The target is a bacterial DUF86 domain-containing protein.

Target sequence: MPEFKYAKGRVMESLAYITREMDEFESDYSSKTWADYSSDTKLQKLIDRTIENILTAVIEVSGVVLTERGISADSYPDVMKKIGDYFKFGDEEKENLAKFAVQRNRLAHRYLNFRWQVVKFYVQNRGVLKKLINSVYGYEKTKGEE

Starting minibinder: QDEDFDEEELEEEAEYFSESDFESFLEDLKDRGPQPRRILDRVKEEHPGGSPRRILFIAMREHEKELEEERRARQ

This is the structural model for those sequences.
Amino acid sequence: MPEFKYAKGRVMESLAYITREMDEFESDYSSKTWADYSSDTKLQKLIDRTIENILTAVIEVSGVVLTERGISADSYPDVMKKIGDYFKFGDEEKENLAKFAVQRNRLAHRYLNFRWQVVKFYVQNRGVLKKLINSVYGYEKTKGEE
Amino acid sequence: QDEDFDEEELEEEAEYFSESDFESFLEDLKDRGPQPRRILDRVKEEHPGGSPRRILFIAMREHEKELEEERRARQ
């Protein structure tokens, strides 16, 4: 089982980080087109890194929650399916969470088309990430009351 | 060493993405402009009966080659 451990207070810090990165994407990048992306190497790096940072932090915080609940996972896509299951997400939502983990691996790909495919998937499905972050926030607040 | 062969990487993606997902990816490729649309049409003609995953792979690879050549021509 992958080990996902944070010092006390780190989950809330991670959630704040994810929120800031997602807000930056909405503010600066969400309206960018393939034409913008494909013609601007700096924009490519900014968008790719922003999405990678978001997805990495989401996987990590999800792993922390699973570890605290004694739930094992065999891979990062499995982490995402299981965190969706833990918070009782629908089947399609859980599949999309797992797909984010798979797509994250493609952001290191040198082909623009593969990286843009990740960008488009994020734009289409980022709502499920927000739902997950809100669920983790609620989980952490309830845990902190104990 | 040619480490840019993408067929193996698309196999990993196929574990998590359905046939309809690959159809959606093909539609997105067409929306990127007339160059990838032309390439996609040609690849479909040259590979009748090819799966959406295989058609996507070939078309994206060919589009990347044209983008690279255009970039070099600007230098």

The structures and binding effects described here, however plausible, are computed predictions, not measurements.

With p.Glu13Tyr, p.Arg32Met and p.Glu64Asn in the binder, predicted affinity goes up. Tyr13, on helix 1, lies against target Val102 and Arg106, which the glutamate only grazed, and hydrogen-bonds to Gln117. Met32, on helix 2, keeps the arginine's packing on target Trp34 and Trp116 but gives up its bonds to Asn113. Asn64, on helix 4, retains only target Tyr111. Better packing may outweigh the lost hydrogen bonds, though no one mutation can take the credit. This mutant becomes the parent.

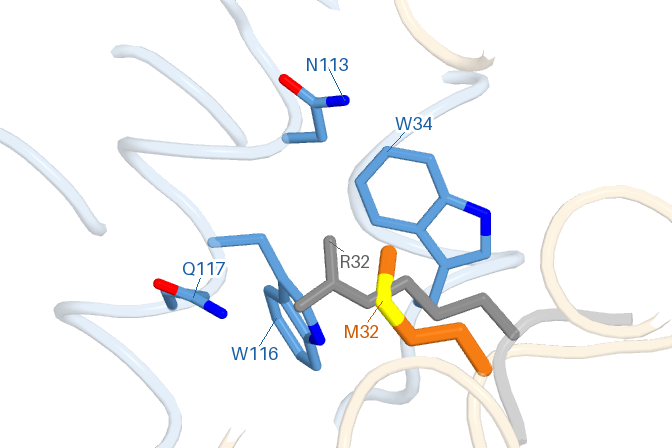
Binder p.Arg32Met, old side chain in gray and new in orange, with target Trp34, Asn113, Trp116 and Gln117 in blue. Only one of the repeated predictions is pictured each time, with dashes for its possible hydrogen bonds; the discussion ignores those that don't recur across predictions.

Once p.Ala14Lys, p.Asp28Asn and p.Leu56Phe are added, binding is expected to fall sharply. In the parent, Ala14 has no lasting target contact, Asp28 hydrogen-bonds to target Gln124, and Leu56 brushes target Gln117. The mutant cannot be placed reliably on the target, so there are no new contacts to interpret.

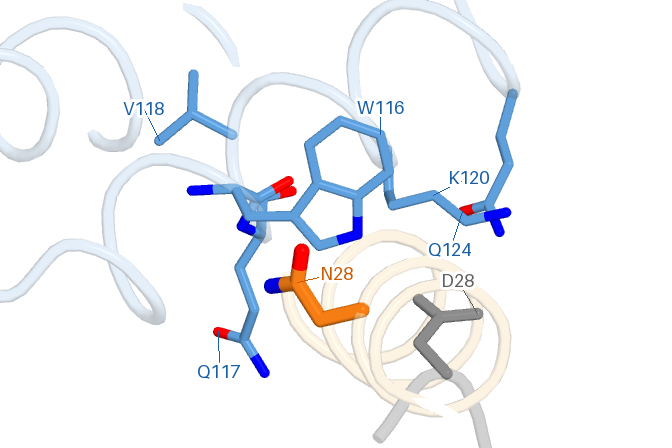
Binder p.Asp28Asn, overlaid on the parent's pose, near target Gln117, Lys120 and Gln124.

On its own, p.Met32Gln probably impairs recognition severely. The methionine rests against target Trp34 and Trp116, whereas glutamine leaves no dependable pose. The two side chains are similar in length, so I infer that a small polar amide is a poor partner for those indole rings.

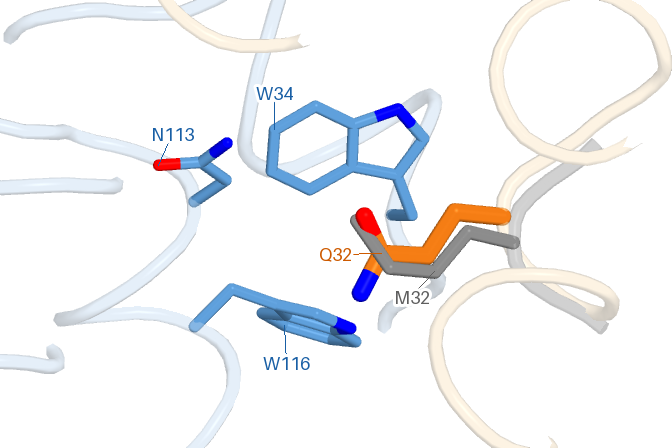
Binder p.Met32Gln, overlaid on the parent's pose, beside target Trp34, Asn113 and Trp116.

Relative to the parent, p.Glu9Asp, p.Glu23Ala and p.His63Ile make a much poorer predicted binder. Asp9 trades packing on target Arg106 for hydrogen bonds to that residue and His109, while position 23 stays clear of the target. Ile63 loses the histidine's contact with target Trp34 and its hydrogen bond to Asn113. That is a plausible cost, but it is not isolated here.

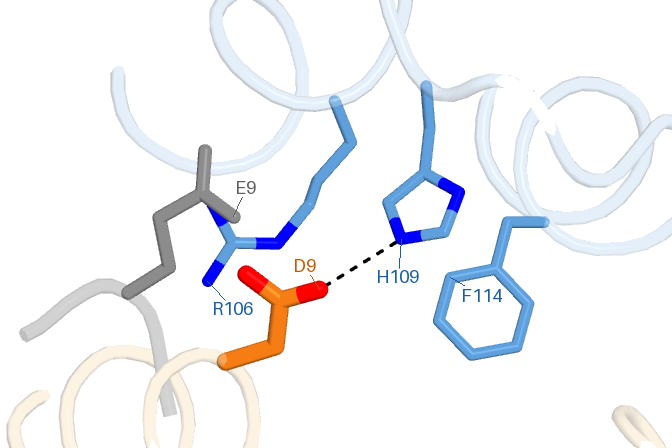
Binder p.Glu9Asp with target Arg106, His109 and Phe114.

When p.Leu56Phe is applied alone, contact with the target should strengthen. From helix 4, the ring settles against target Gln117, which leucine hardly reached, presumably filling spare room. Elsewhere, binder Asp28 gains target Lys120 and binder Phe5 slips off target Tyr111. Phe56 is carried into the new parent.

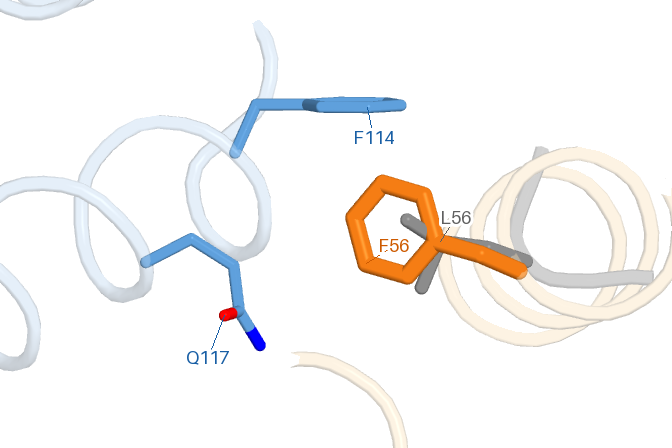
Binder p.Leu56Phe with target Phe114 and Gln117.

With p.Asp28Val, p.Phe57Met and p.Met60Tyr, predicted affinity drops steeply, and no credible pose emerges. All three replace working residues. Asp28 meets target Lys120 and Gln124, Phe57 leans on target Phe114, and Met60 spans target Asn113, Phe114 and Gln117. Lost polar bonding, a lost ring or crowding could each be responsible.

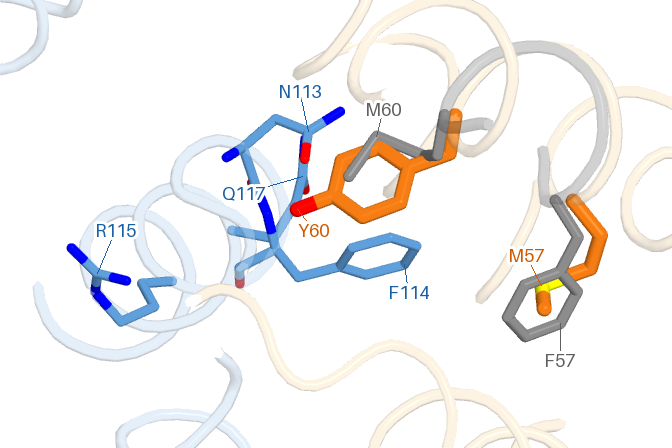
Binder p.Met60Tyr and p.Phe57Met, overlaid on the parent's pose, near target Asn113, Phe114 and Gln117.

Once p.Phe17Tyr is introduced, binding is expected to decrease greatly. This loop residue still covers target Lys99, Val102 and Gln103, and adds a hydrogen bond to Gln103. However, binder Tyr13 loses its own bond to Gln103, and binder Met60 leaves target Gln117. The hydroxyl may simply compete with a neighbor, though the contacts hardly explain so large a loss.

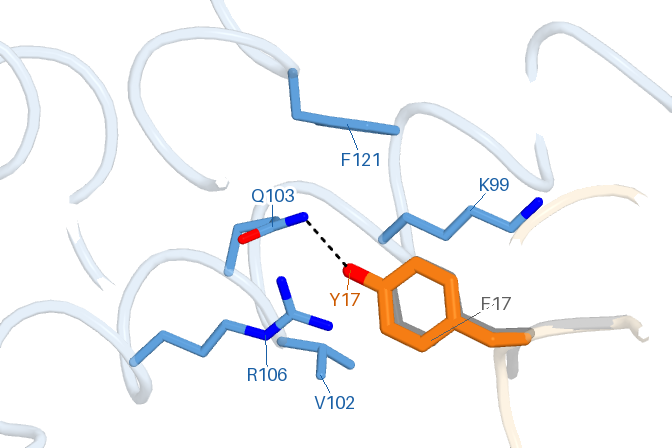
Binder p.Phe17Tyr with target Lys99, Val102, Gln103, Arg106 and Phe121.

Together, p.Glu3Lys, p.Glu9Ile and p.Tyr16Ile probably leave recognition about intact. Position 3 remains away from the target, and Ile9 keeps the packing on target Arg106 without the salt bridge. Ile16 touches target Lys99 and Val102, where tyrosine reached Pro77, Lys81, Ala98 and Val102. Gains elsewhere, including a bond from binder Tyr13 to target Gln117, may offset the losses. The parent stays.

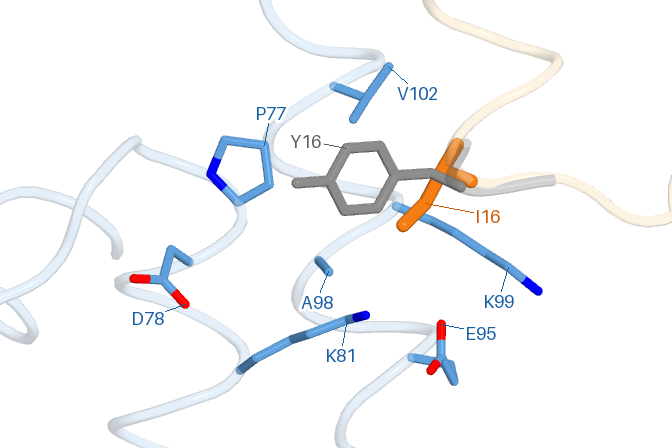
Binder p.Tyr16Ile with target Pro77, Lys81, Ala98, Lys99 and Val102.

Against the parent, p.Glu3Pro, p.Tyr13Met and p.Met60Phe give a far weaker binder in the model, and the pose shifts. Pro3 makes no steady contact, and Met13 keeps target Arg106 but cannot hydrogen-bond to Gln103 as tyrosine did. Phe60 holds only target Phe114, losing Asn113 and Gln117. A rigid ring may fit badly where methionine can bend, although the accompanying mutations cloud that reading.

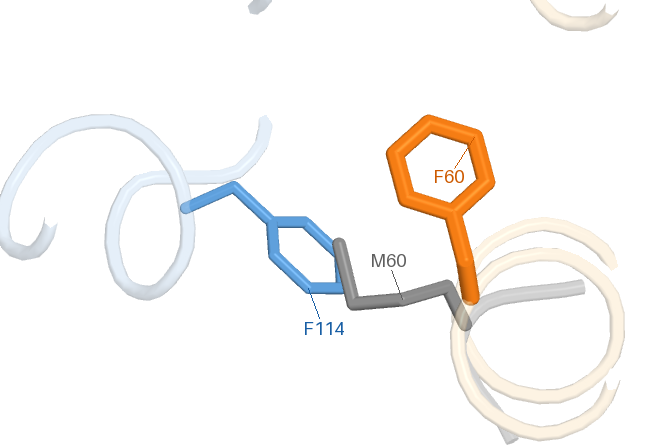
Binder p.Met60Phe beside target Phe114, with the parent overlaid on the mutant's pose.

When p.Tyr16Met is applied, the interaction should weaken. Methionine keeps target Ala98 and Val102 and picks up Lys99, but lets go of Pro77 and Lys81. A broad ring seems to cover this patch better. Isoleucine shed the same contacts without a net penalty, but other mutations may have compensated there.

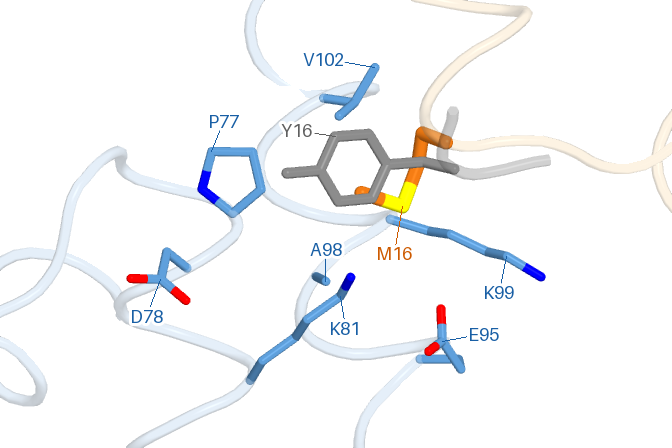
Binder p.Tyr16Met with target Pro77, Lys81, Ala98, Lys99 and Val102.

With p.Phe57Ile alone, predicted affinity falls a long way. The phenylalanine packs against target Phe114, whereas isoleucine makes no lasting target contact, and binder Tyr13 also loses its bond to target Gln103. Being hydrophobic is apparently insufficient here without the ring's reach.

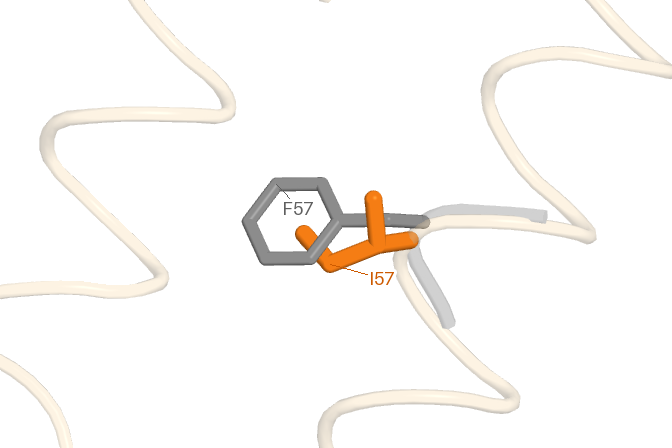
Binder p.Phe57Ile, with the parent overlaid on the mutant's pose and no target residue near enough to draw.

Once p.Asp2Phe, p.Tyr16Trp and p.Asn64Val are combined, binding is expected to decline markedly. Position 2 stays off the target, Trp16 retains target Pro77, Ala98 and Val102 while losing Lys81, and Val64 meets target Tyr111 as asparagine did. Such modest contact changes do not account for the result.

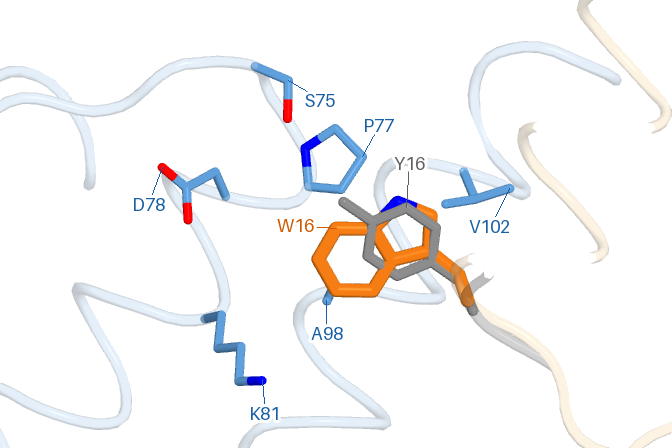
Binder p.Tyr16Trp with target Pro77, Lys81, Ala98 and Val102.

By itself, p.Asp28Asn probably enhances recognition. On helix 2, Asn28 keeps target Lys120 and Gln124 and adds a hydrogen bond to Gln117, which the backbone of binder Phe25 now also engages. An amide can donate as well as accept hydrogen bonds, which plausibly suits the glutamines. This becomes the parent. It differs from the earlier triple mutant containing Asn28 and Phe56 only in keeping Ala14, which implicates Lys14 in that loss of pose.

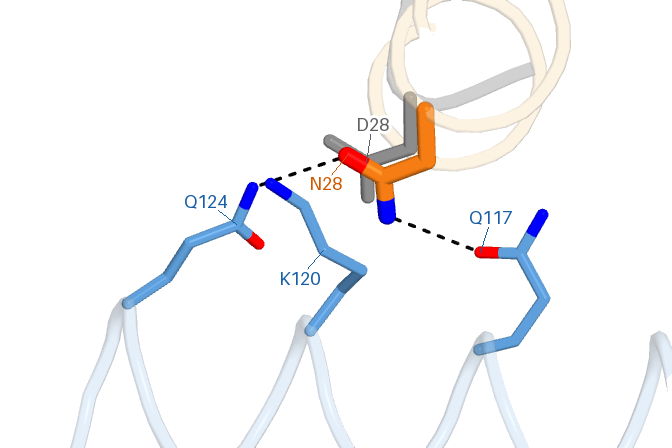
Binder p.Asp28Asn with target Gln117, Lys120 and Gln124.

Relative to this parent, p.Asn64Trp makes a roughly equivalent binder in the prediction. The indole keeps target Tyr111 and extends to Leu112, but the extra surface seems to buy little, so Asn64 stays.

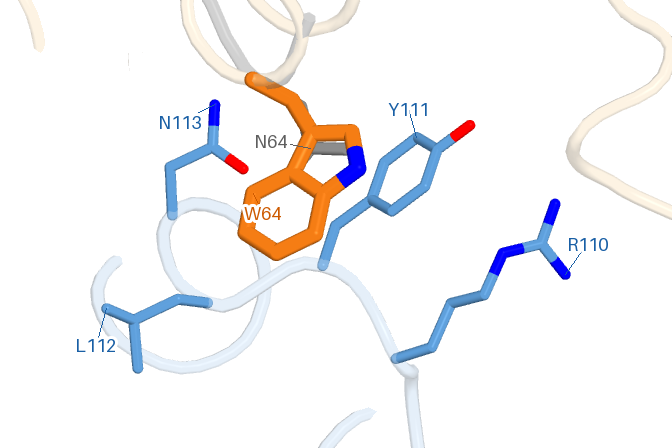
Binder p.Asn64Trp with target Arg110, Tyr111, Leu112 and Asn113.

When p.Glu9Arg, p.Tyr13Asn and p.Phe17Ile are applied, binding should weaken drastically, with no trustworthy pose remaining. Arg9 puts a positive charge where glutamate paired with target Arg106. The other mutations remove the rings covering target Arg106 and Phe114, and Lys99, Val102 and Gln103. Repulsion and lost packing could both contribute.

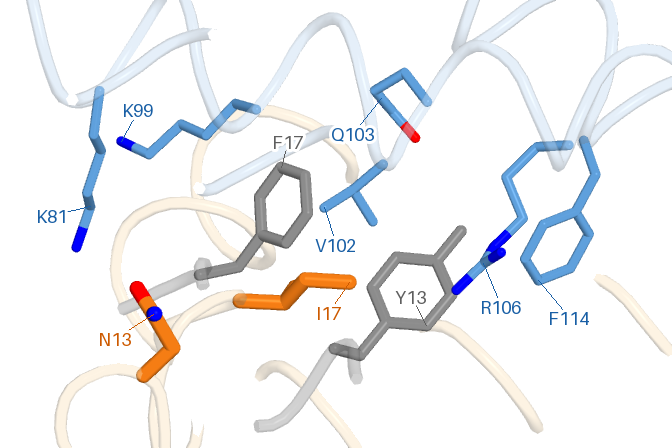
Binder p.Phe17Ile and p.Tyr13Asn, overlaid on the parent's pose, near target Lys99, Val102, Gln103, Arg106 and Phe114.

With p.Tyr13Phe, p.Met32Tyr and p.Gln75Arg, predicted affinity goes down. Phe13 keeps target Arg106 but loses Phe114, and position 75 has no steady contact either way. Tyr32 retains both target tryptophans and adds packing and hydrogen bonds to the backbone at Asn113 and Gln117. Those additions do not yield a better design, and the cause of the decline is unresolved.

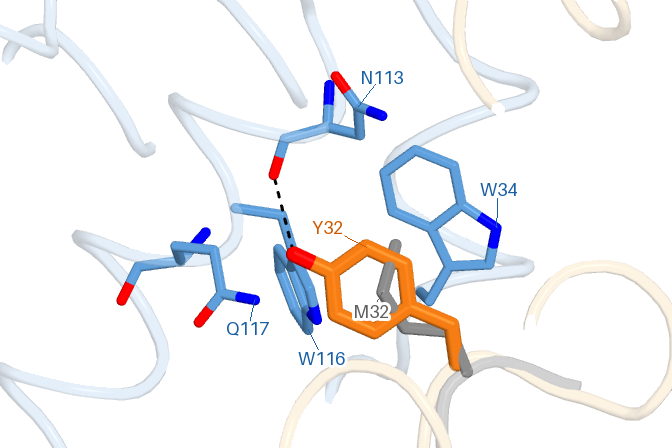
Binder p.Met32Tyr with target Trp34, Asn113, Trp116 and Gln117.

The best design overall carries p.Glu13Tyr, p.Asp28Asn, p.Arg32Met, p.Leu56Phe and p.Glu64Asn. It has a confidently modelled interface and is predicted to bind far better than the starting minibinder.

Final sequence: QDEDFDEEELEEYAEYFSESDFESFLENLKDMGPQPRRILDRVKEEHPGGSPRRIFFIAMREHNKELEEERRARQ

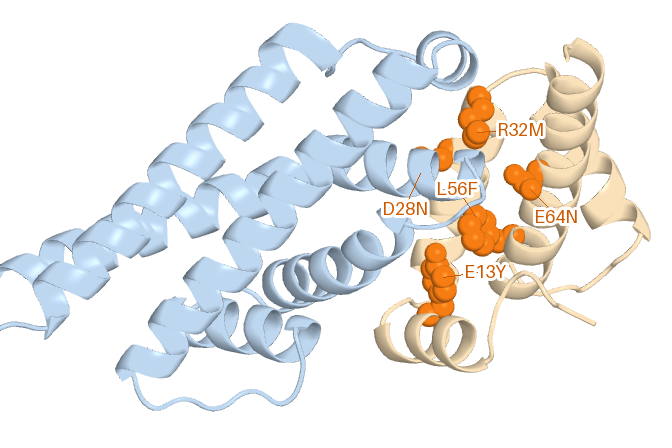
The final complex, target in pale blue and binder in pale orange, with side chains that differ from the start as orange spheres.

For this target, the predictions favor close-fitting nonpolar side chains bordered by well-matched polar ones. The clearest preferences, from single mutations, are for binder Phe17 over target Lys99, Val102 and Gln103, Phe56 and Phe57 against target Phe114 and Gln117, and Met32 on target Trp34 and Trp116. Binder Tyr16 suits target Pro77, Ala98 and Val102, and an amide at binder position 28 suits target Gln117 and Gln124.

Binder Tyr13, Met60 and His63 also look worth keeping, though they were only changed in combination. Binder Glu9, Glu12 and Asp21 supply salt bridges to target Arg106 and Lys99, but the one from Glu9 may be dispensable, and position 64 tolerates both asparagine and tryptophan.

The predictions argue against lysine at binder position 14, methionine at 16, an added hydroxyl at 17, glutamine at 32 and isoleucine at 57. They also caution that an extra hydrogen bond or a larger contact surface need not improve a design.